Side-chain swaps in a minibinder against a Gordonibacter BrxB domain protein

The target is a BREX protein from Gordonibacter sp. that contains a BrxB domain, and the sequence used may cover just one domain.

Target sequence: MTALASRRTQLPQQQFQHKCATLIERLADPDFLAVRGLGNEVGLFMFCYDPALELQARSFLTHIAEEAQAGRLPCCIQERNLFDILLELCEEEEILEDLVQLEAEEGTQSLLEEIKSIITPNMFAQRIAEGDFSPGDVVVVTGVGEVYPIARAHAILNNIQHIFPENPVVLFYPGSFDGQTLSLFTGESAGVGDGNYYRAFNLI

Starting design: MDSKEIYKLQEKVIQLFYKLRFKGNLALLLFLKKIFNKVYKKILKKKKNGDDDDDDDDDLEEFYNILEYIVEELEEIKYN

In silico complex, binder last:
């Protein structure tokens, strides 16, 4: 007997769990960790997930970071959250408190214009690249949904495509990638085009 | 505050941000995340070091209460 009523409630979760299992297999693969076997492609990988599963994606990242720290995965997770970076940049530019008043008085569009005039995609890329990286480190970029539309993932990724020749970079992306186009917030939303990435990205 | 409470609050913060950032609340959500990050870092540092400083506990509870209040106010906006 097919459990017709229950099939629909499990399919998105099953797809997510398969993607999680696939990422875990990659994190244990010495060729992945050494960025080998890509030919002309860079070591930039997309972990796309349904935006409705954001909390599960965060729990999954916490889990694999804990497994790596415990030595049960042969990698070290170096997380870079774009929204935390945004806050750090706003504090360094001493603008954060001004933004509250600006939005209250002039609206969200004025706030977005002000932030974008001061904080650029290259500044995000520089902060992602800060620190020391060793063989076996995996750079995990998160917070894509949190920074949209203040910053767009494709612009940031264009600035980091070749920074990490010896470490894989995994982007947690609440959307989809069809091999050419990133679409943010797919699922219940119509999605938002986030740019074209033709030959630089690998799906997980 | 235990880890279950901070996880529940994290859940609320994420949902509020996802729903409200385009409704004129973006700067307030930036501040909410900043405060949450400070509380979260203090909780992790306290658990790791086993520090039992009463002044630190009072500060954490106050920050948590502020976060919870802001989250509740924003949730009312979300449903109106």
């Amino acid at each position: 007997m097919t459990a017709l009523a229950s099939r629909r409630t499990q399919l998105p979760q099953q797809q997510f769990q398969h993607k999680c299992a696939t990422l875990i297999e990659r994190l244990a693969d010495p060729d992945f960790l050494a960025v080998r076997g890509l030919g002309n492609e860079v070591g930039l990988f997309m972990f796309c997930y349904d935006p409705a599963l954001e909390l599960q994606a965060r729990s999954f990242l916490t889990h694999i970071a804990e497994e790596a720290q415990a030595g049960r995965l042969p990698c070290c997770i170096q997380e870079r959250n774009l929204f935390d970076i945004l806050l750090e940049l706003c504090e360094e530019e001493e603008i954060l408190e001004d933004l509250v008043q600006l939005e209250a008085e002039e609206g969200t569009q004025s706030l977005l214009e002000e932030i974008k005039s001061i904080i650029t995609p290259n500044m995000f890329a520089q902060r992602i690249a800060e620190g020391d990286f060793s063989p076996g480190d995996v750079v995990v970029v998160t917070g894509v949904g949190e920074v949209y539309p203040i910053a767009r993932a494709h612009a940031i990724l264009n600035n980091i495509q070749h920074i990490f020749p010896e470490n894989p970079v995994v982007l947690f992306y609440p959307g989809s990638f069809d091999g050419q186009t990133l679409s943010l917030f797919t699922g219940e939303s119509a999605g938002v085009g986030d740019g074209n990435y033709y030959r630089a990205f690998n799906l997980i | 505050m235990d880890s279950k409470e901070i996880y529940k609050l994290q859940e609320k913060v994420i949902q509020l941000f996802y729903k409200l950032r385009f409704k004129g609340n973006l700067a307030l959500l930036l501040f909410l995340k900043k405060i949450f990050n400070k509380v979260y870092k203090k909780i992790l540092k306290k658990k790791k070091n086993g520090d039992d400083d009463d002044d630190d506990d009072d500060d954490l509870e106050e920050f948590y209460n502020i976060l919870e209040y802001i989250v509740e106010e924003l949730e009312e906006i979300k449903y109106n």

The binder is an 80-residue minibinder whose first two helices are joined by a short loop. At the outset it has no reliable placement on the target. Nothing here was measured: every structure and outcome is a computed prediction.

1. F17L shrinks a side chain in the binder's first helix, where Phe17 has no assignable contacts. This variant is predicted to bind about as tightly as the starting design, which remains the running best. Its placement is just as uncertain.

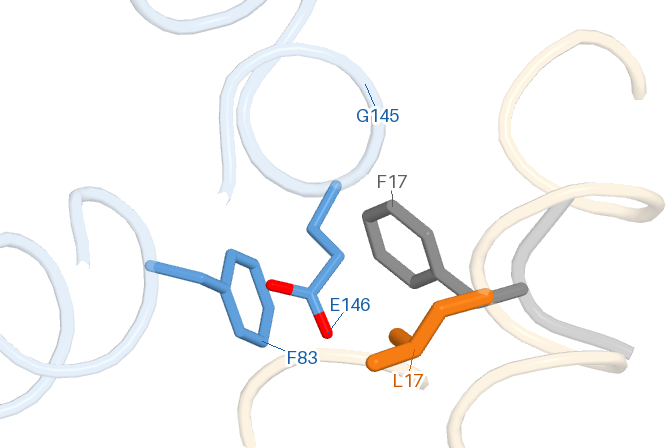
F17L near target Phe83, Gly145 and Glu146, with the old side chain gray, the new one orange and target residues blue, as in all the close-ups. Dashes in these pictures mark polar contacts in a single prediction; the text counts only contacts that most of the models share.

2. A27W replaces the small Ala27, which has no known partner, early in the binder's second helix. Next to the running best, the variant is predicted to bind worse. No dependable pose emerges to explain why.

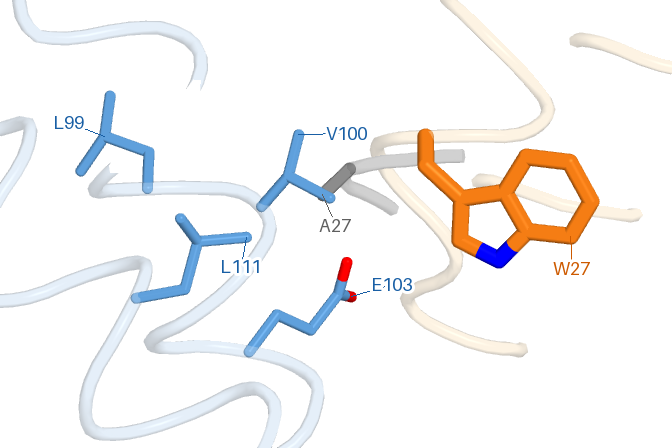
A27W with target Leu99, Val100, Glu103 and Leu111.

3. R21F trades the charged Arg21 in the binder's loop, also without defined contacts, for an aromatic ring. The binder ends up binding worse in the model. It still fails to settle, leaving the cause open.

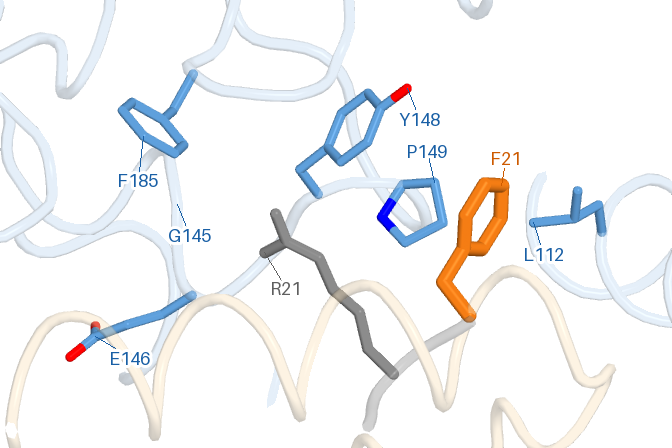
R21F with target Leu112, Glu146, Tyr148, Pro149 and Phe185.

4. Y18T/R21I/L30I puts beta-branched residues into the binder's first helix, loop and second helix, at positions with no established contacts. Predicted affinity stands below that of the running best. The pose stays unresolved, and no single swap can be blamed.

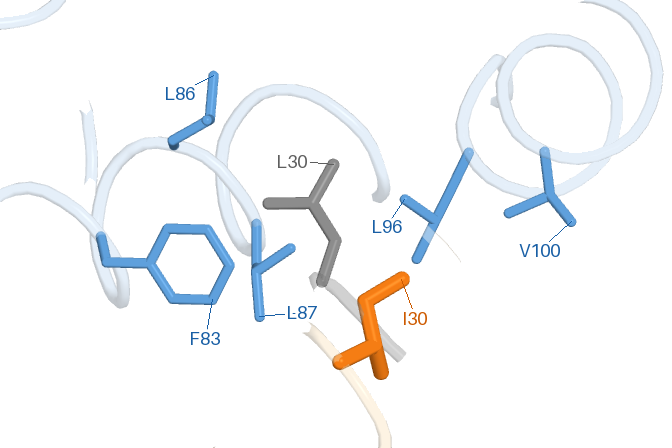
L30I with target Phe83, Leu86, Leu87, Leu96 and Val100.

5. F31G removes the side chain of Phe31, which has no defined partner, from the binder's second helix. Predicted binding is far better than that of the running best, and F31G is carried forward. A defined interface appears, although Gly31 itself makes no lasting contact. Glycine usually destabilizes helices, so a plausible reading is that the bulky ring kept this helix from seating on the target.

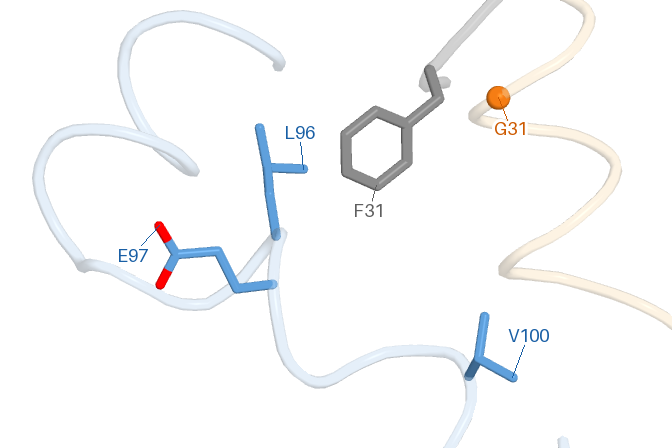
F31G with target Leu96, Glu97 and Val100.

6. Y18W/L26T/L30I changes three interface residues. Binder Tyr18 rests against target Pro51, Glu54, Gly145 and Phe185 and hydrogen-bonds to Glu54. Binder Leu26 touches target Leu111 and Leu112, its backbone bonding to Glu103, while binder Leu30 meets target Phe83. The variant is predicted to bind more tightly and becomes the running best.

Trp18 keeps the tyrosine's packing partners, adds target Glu146 and hydrogen-bonds to the Pro51 backbone instead of Glu54. Thr26 gives up target Leu112 but adds a second hydrogen bond to Glu103, and Ile30 moves to target Leu96. Elsewhere, binder Asn37 gains a hydrogen bond to target Glu146 and binder Lys48 a salt bridge with target Glu66, while binder Ala27 loses target Val100 and Glu103. The larger ring and added hydroxyl may both help, but the credit belongs to the set.

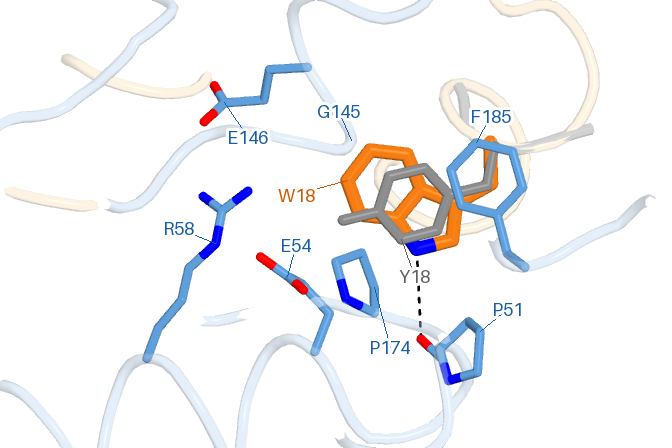
Y18W with target Pro51, Glu54, Gly145, Glu146 and Phe185.

7. K8E/R21I/K33I alters three positive binder residues. Lys8 has no persistent contact. Arg21 lies against target Tyr148, Phe185 and Thr186 and hydrogen-bonds to Thr186, while Lys33 lies on target Phe83 and bonds to the Glu146 backbone. Next to the running best, the variant is predicted to bind far worse. The pose becomes unreliable, perhaps because isoleucine can supply neither side-chain hydrogen bond.

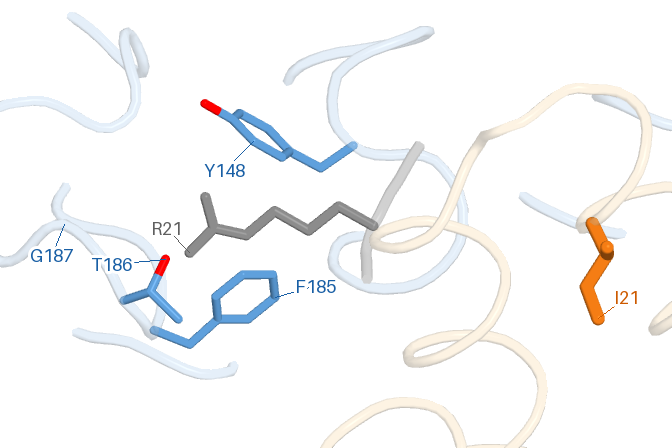
R21I, with the variant laid onto the earlier design's pose, beside target Tyr148, Phe185 and Thr186.

8. K41P puts proline into the binder's second helix, where Lys41 only grazes target Asp84. The binder ends up binding far worse in the model. Pro41 has no stable partner, binder Tyr40 loses target Leu55, and other contacts rearrange. Proline lacks the backbone NH that a helix needs, so distortion is a likelier cause than the loss of so faint a contact.

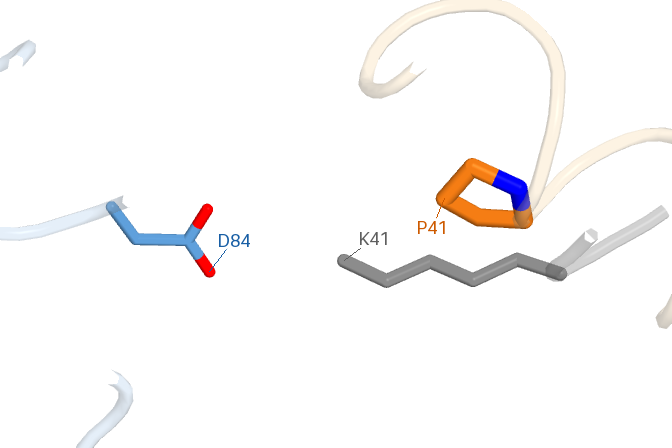
K41P with target Asp84.

9. I14F enlarges Ile14 in the binder's first helix, which sits against target Glu54 and Leu55. Predicted affinity stands far below that of the running best. The binder no longer docks reliably, suggesting that the space suits isoleucine but cannot take a rigid ring.

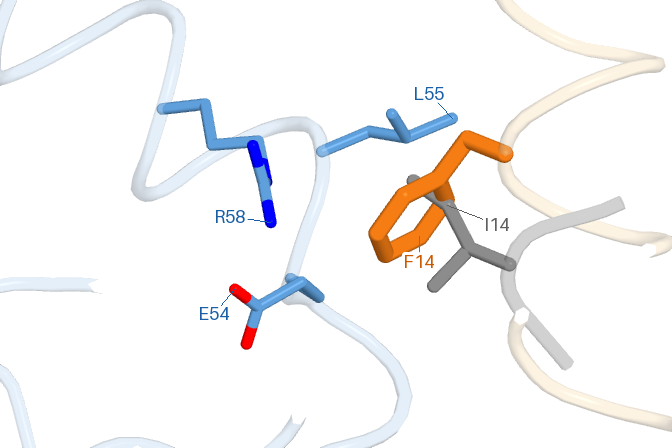
I14F with target Glu54, Leu55 and Arg58.

10. R21I alone replaces the loop arginine that contacts target Tyr148, Phe185 and Thr186. Predicted binding is far worse than that of the running best. Ile21 merely brushes target Tyr148 and Pro149, and the pose shifts, taking binder Tyr7 and Glu11 off target Leu55. Arginine's reach and hydrogen-bonding tip probably both matter, which fits the earlier result with phenylalanine. This swap could by itself account for the drop in variant 7.

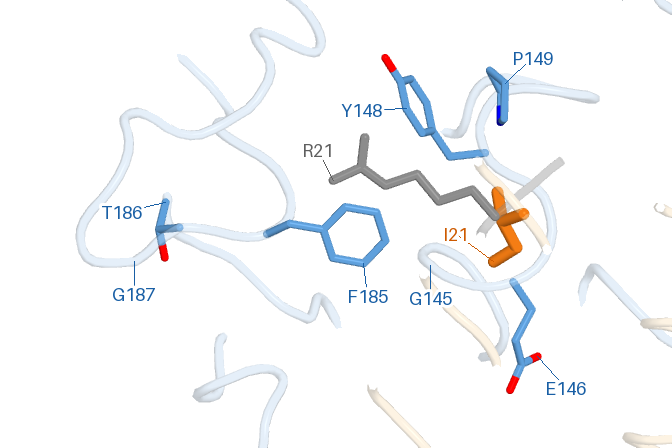
R21I with target Tyr148, Pro149, Phe185 and Thr186.

11. K8E alone reverses the charge of Lys8, a first-helix residue with no regular target partner. The variant is predicted to bind less tightly than the running best. Glu8 makes no lasting contact either, though binder Gln15 moves its hydrogen bond from the backbone of target Pro51 to that of Ala52. Direct contacts do not explain the loss, but long-range repulsion from this acidic target is possible.

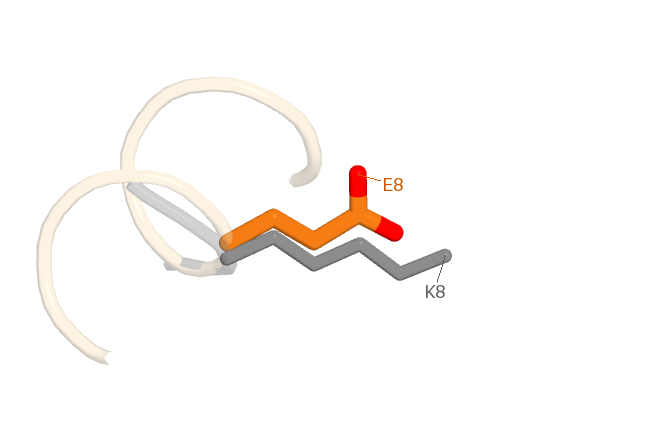
K8E, with no target residue close enough to be drawn.

12. K23Y places a ring in the binder's loop, where Lys23 just reaches target Thr108. Next to the running best, the variant is predicted to bind worse. Tyr23 finds no stable partner, the pose shifts, and binder Phe22 loses target Leu112 and Val147. The swap may unsettle the loop that positions Phe22.

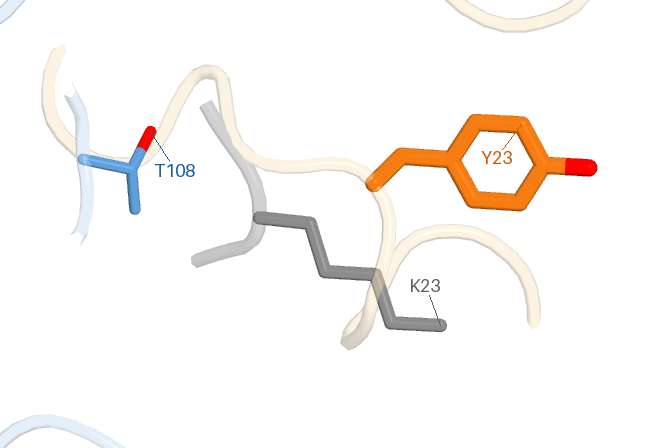
K23Y with target Thr108.

13. K34L/F36L/K48F changes the binder's second helix. Lys34 rests on target Leu87, Phe36 skims target Arg58, and Lys48 forms the salt bridge with target Glu66. The binder ends up binding far worse in the model. Leu34 moves to target Phe83, Leu36 has no lasting contact, and Phe48 only grazes Glu66. The pose shifts, loosening the first helix's hold on target Glu54 and Leu55. The lost salt bridge may contribute, but no swap is isolated.

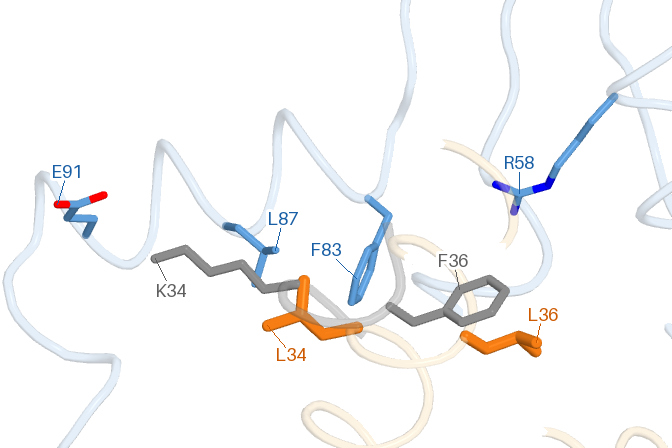
K34L and F36L with target Arg58, Phe83, Leu87 and Glu91.

14. Q10E/R21I/K33I adds a negative charge at binder Gln10, which touches target Leu55. It also replaces Arg21 and Lys33, which hydrogen-bond to target Thr186 and the Glu146 backbone. Predicted affinity stands far below that of the running best. No trustworthy pose remains. Since R21I is so costly alone, this says little about the other swaps.

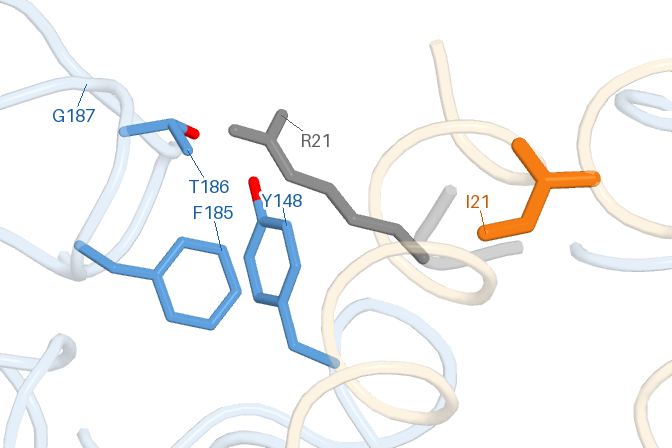
R21I, with the variant laid onto the earlier design's pose, next to target Tyr148, Phe185, Thr186 and Gly187.

15. E11I/K23R/N25H spans the binder's first helix and loop. Glu11 lies on target Leu55, Lys23 brushes target Thr108, and the Asn25 backbone bonds to target Glu103. Predicted binding is worse than that of the running best. Ile11 and His25 keep their predecessors' contacts, while Arg23 has no steady partner. Binder Gln15 and Trp18 both lose their hydrogen bonds to the target's Pro51 backbone, which may outweigh new packing by binder Phe22, Thr26 and Ala27.

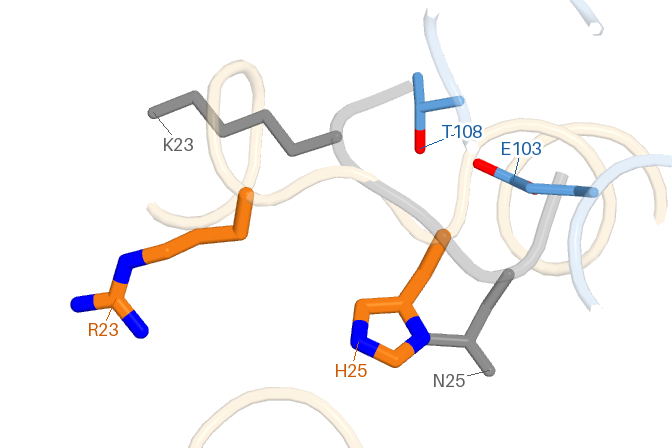
N25H and K23R with target Glu103 and Thr108.

16. Q10N/E11L/K34R replaces binder Gln10 and Glu11, both on target Leu55, and binder Lys34, on target Leu87. The variant is predicted to bind far less tightly than the running best. Leu11 adds target Arg58, and Arg34 adds target Leu96 and a salt bridge with Glu91. However, the shorter Asn10 loses Leu55, and both hydrogen bonds to the Pro51 backbone disappear again. The new contacts seem to come at the expense of the overall fit.

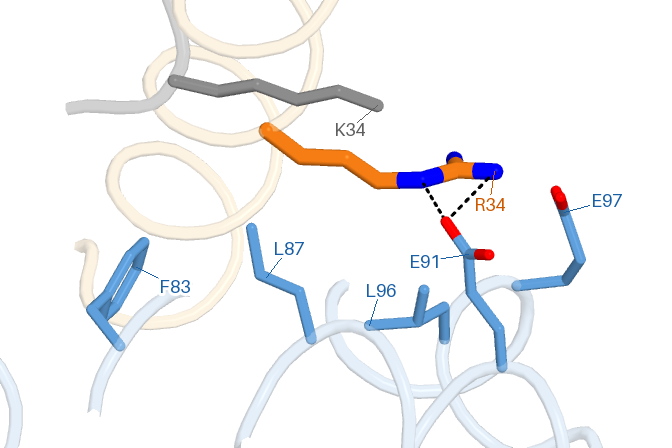
K34R with target Phe83, Leu87, Glu91 and Leu96.

17. Y7H/I30K/K34A changes binder Tyr7, Ile30 and Lys34, which rest on target Leu55, Leu96 and Leu87 respectively. Next to the running best, the variant is predicted to bind far worse. Its placement becomes uncertain. A charge at position 30 likely suits the hydrophobic surface poorly, and the smaller His7 and Ala34 may cover less, but these effects cannot be separated.

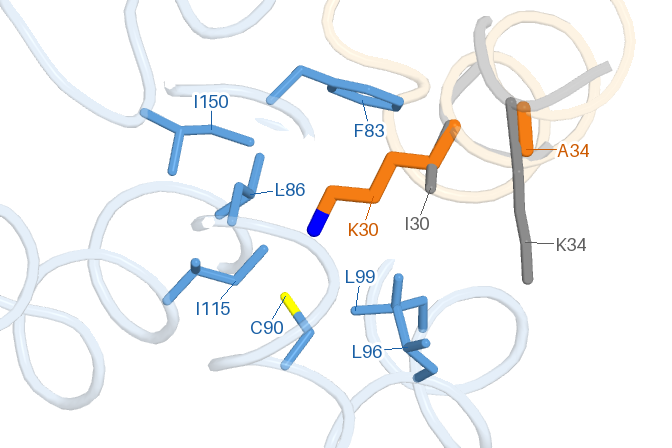
I30K and K34A, with the variant laid onto the earlier design's pose, near target Phe83, Leu86, Leu96, Leu99 and Ile115.

The overall best is variant 6, which carries Y18W/L26T/L30I/F31G. It has a confidently modelled interface and is predicted to bind far better than the starting design.

Final design: MDSKEIYKLQEKVIQLFWKLRFKGNTALLIGLKKIFNKVYKKILKKKKNGDDDDDDDDDLEEFYNILEYIVEELEEIKYN

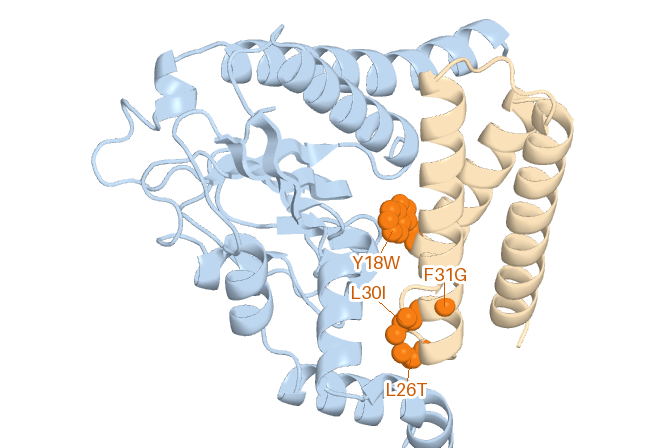
The whole final complex, with the target pale blue, the binder pale orange and the side chains that differ from the start as orange spheres.

For this target, the predictions favor a first helix that covers target Leu55 with binder Tyr7, Gln10, Glu11 and a modestly sized Ile14. They favor a large aromatic at binder position 18, with Trp18 and Gln15 hydrogen-bonding to the target's Pro51 backbone. In the loop, binder Arg21 supplies a long, polar side chain for target Tyr148, Phe185 and Thr186, and binder Phe22 a hydrophobic one for target Leu112, Val147, Pro149 and Ile150.

Along the second helix, the clearest preference is for glycine over phenylalanine at binder position 31. The favored design also offers a hydroxyl at 26 to target Glu103, an aliphatic residue at 30 to target Leu96, hydrogen-bond donors at 33 and 37 to target Glu146, and lysines at 34 and 48 to target Leu87 and Glu66, though none of these was tested alone. The predictions argue against rings at binder positions 14, 23, 27 and 31, hydrophobic replacements for Arg21, glutamate at 8 and proline at 41.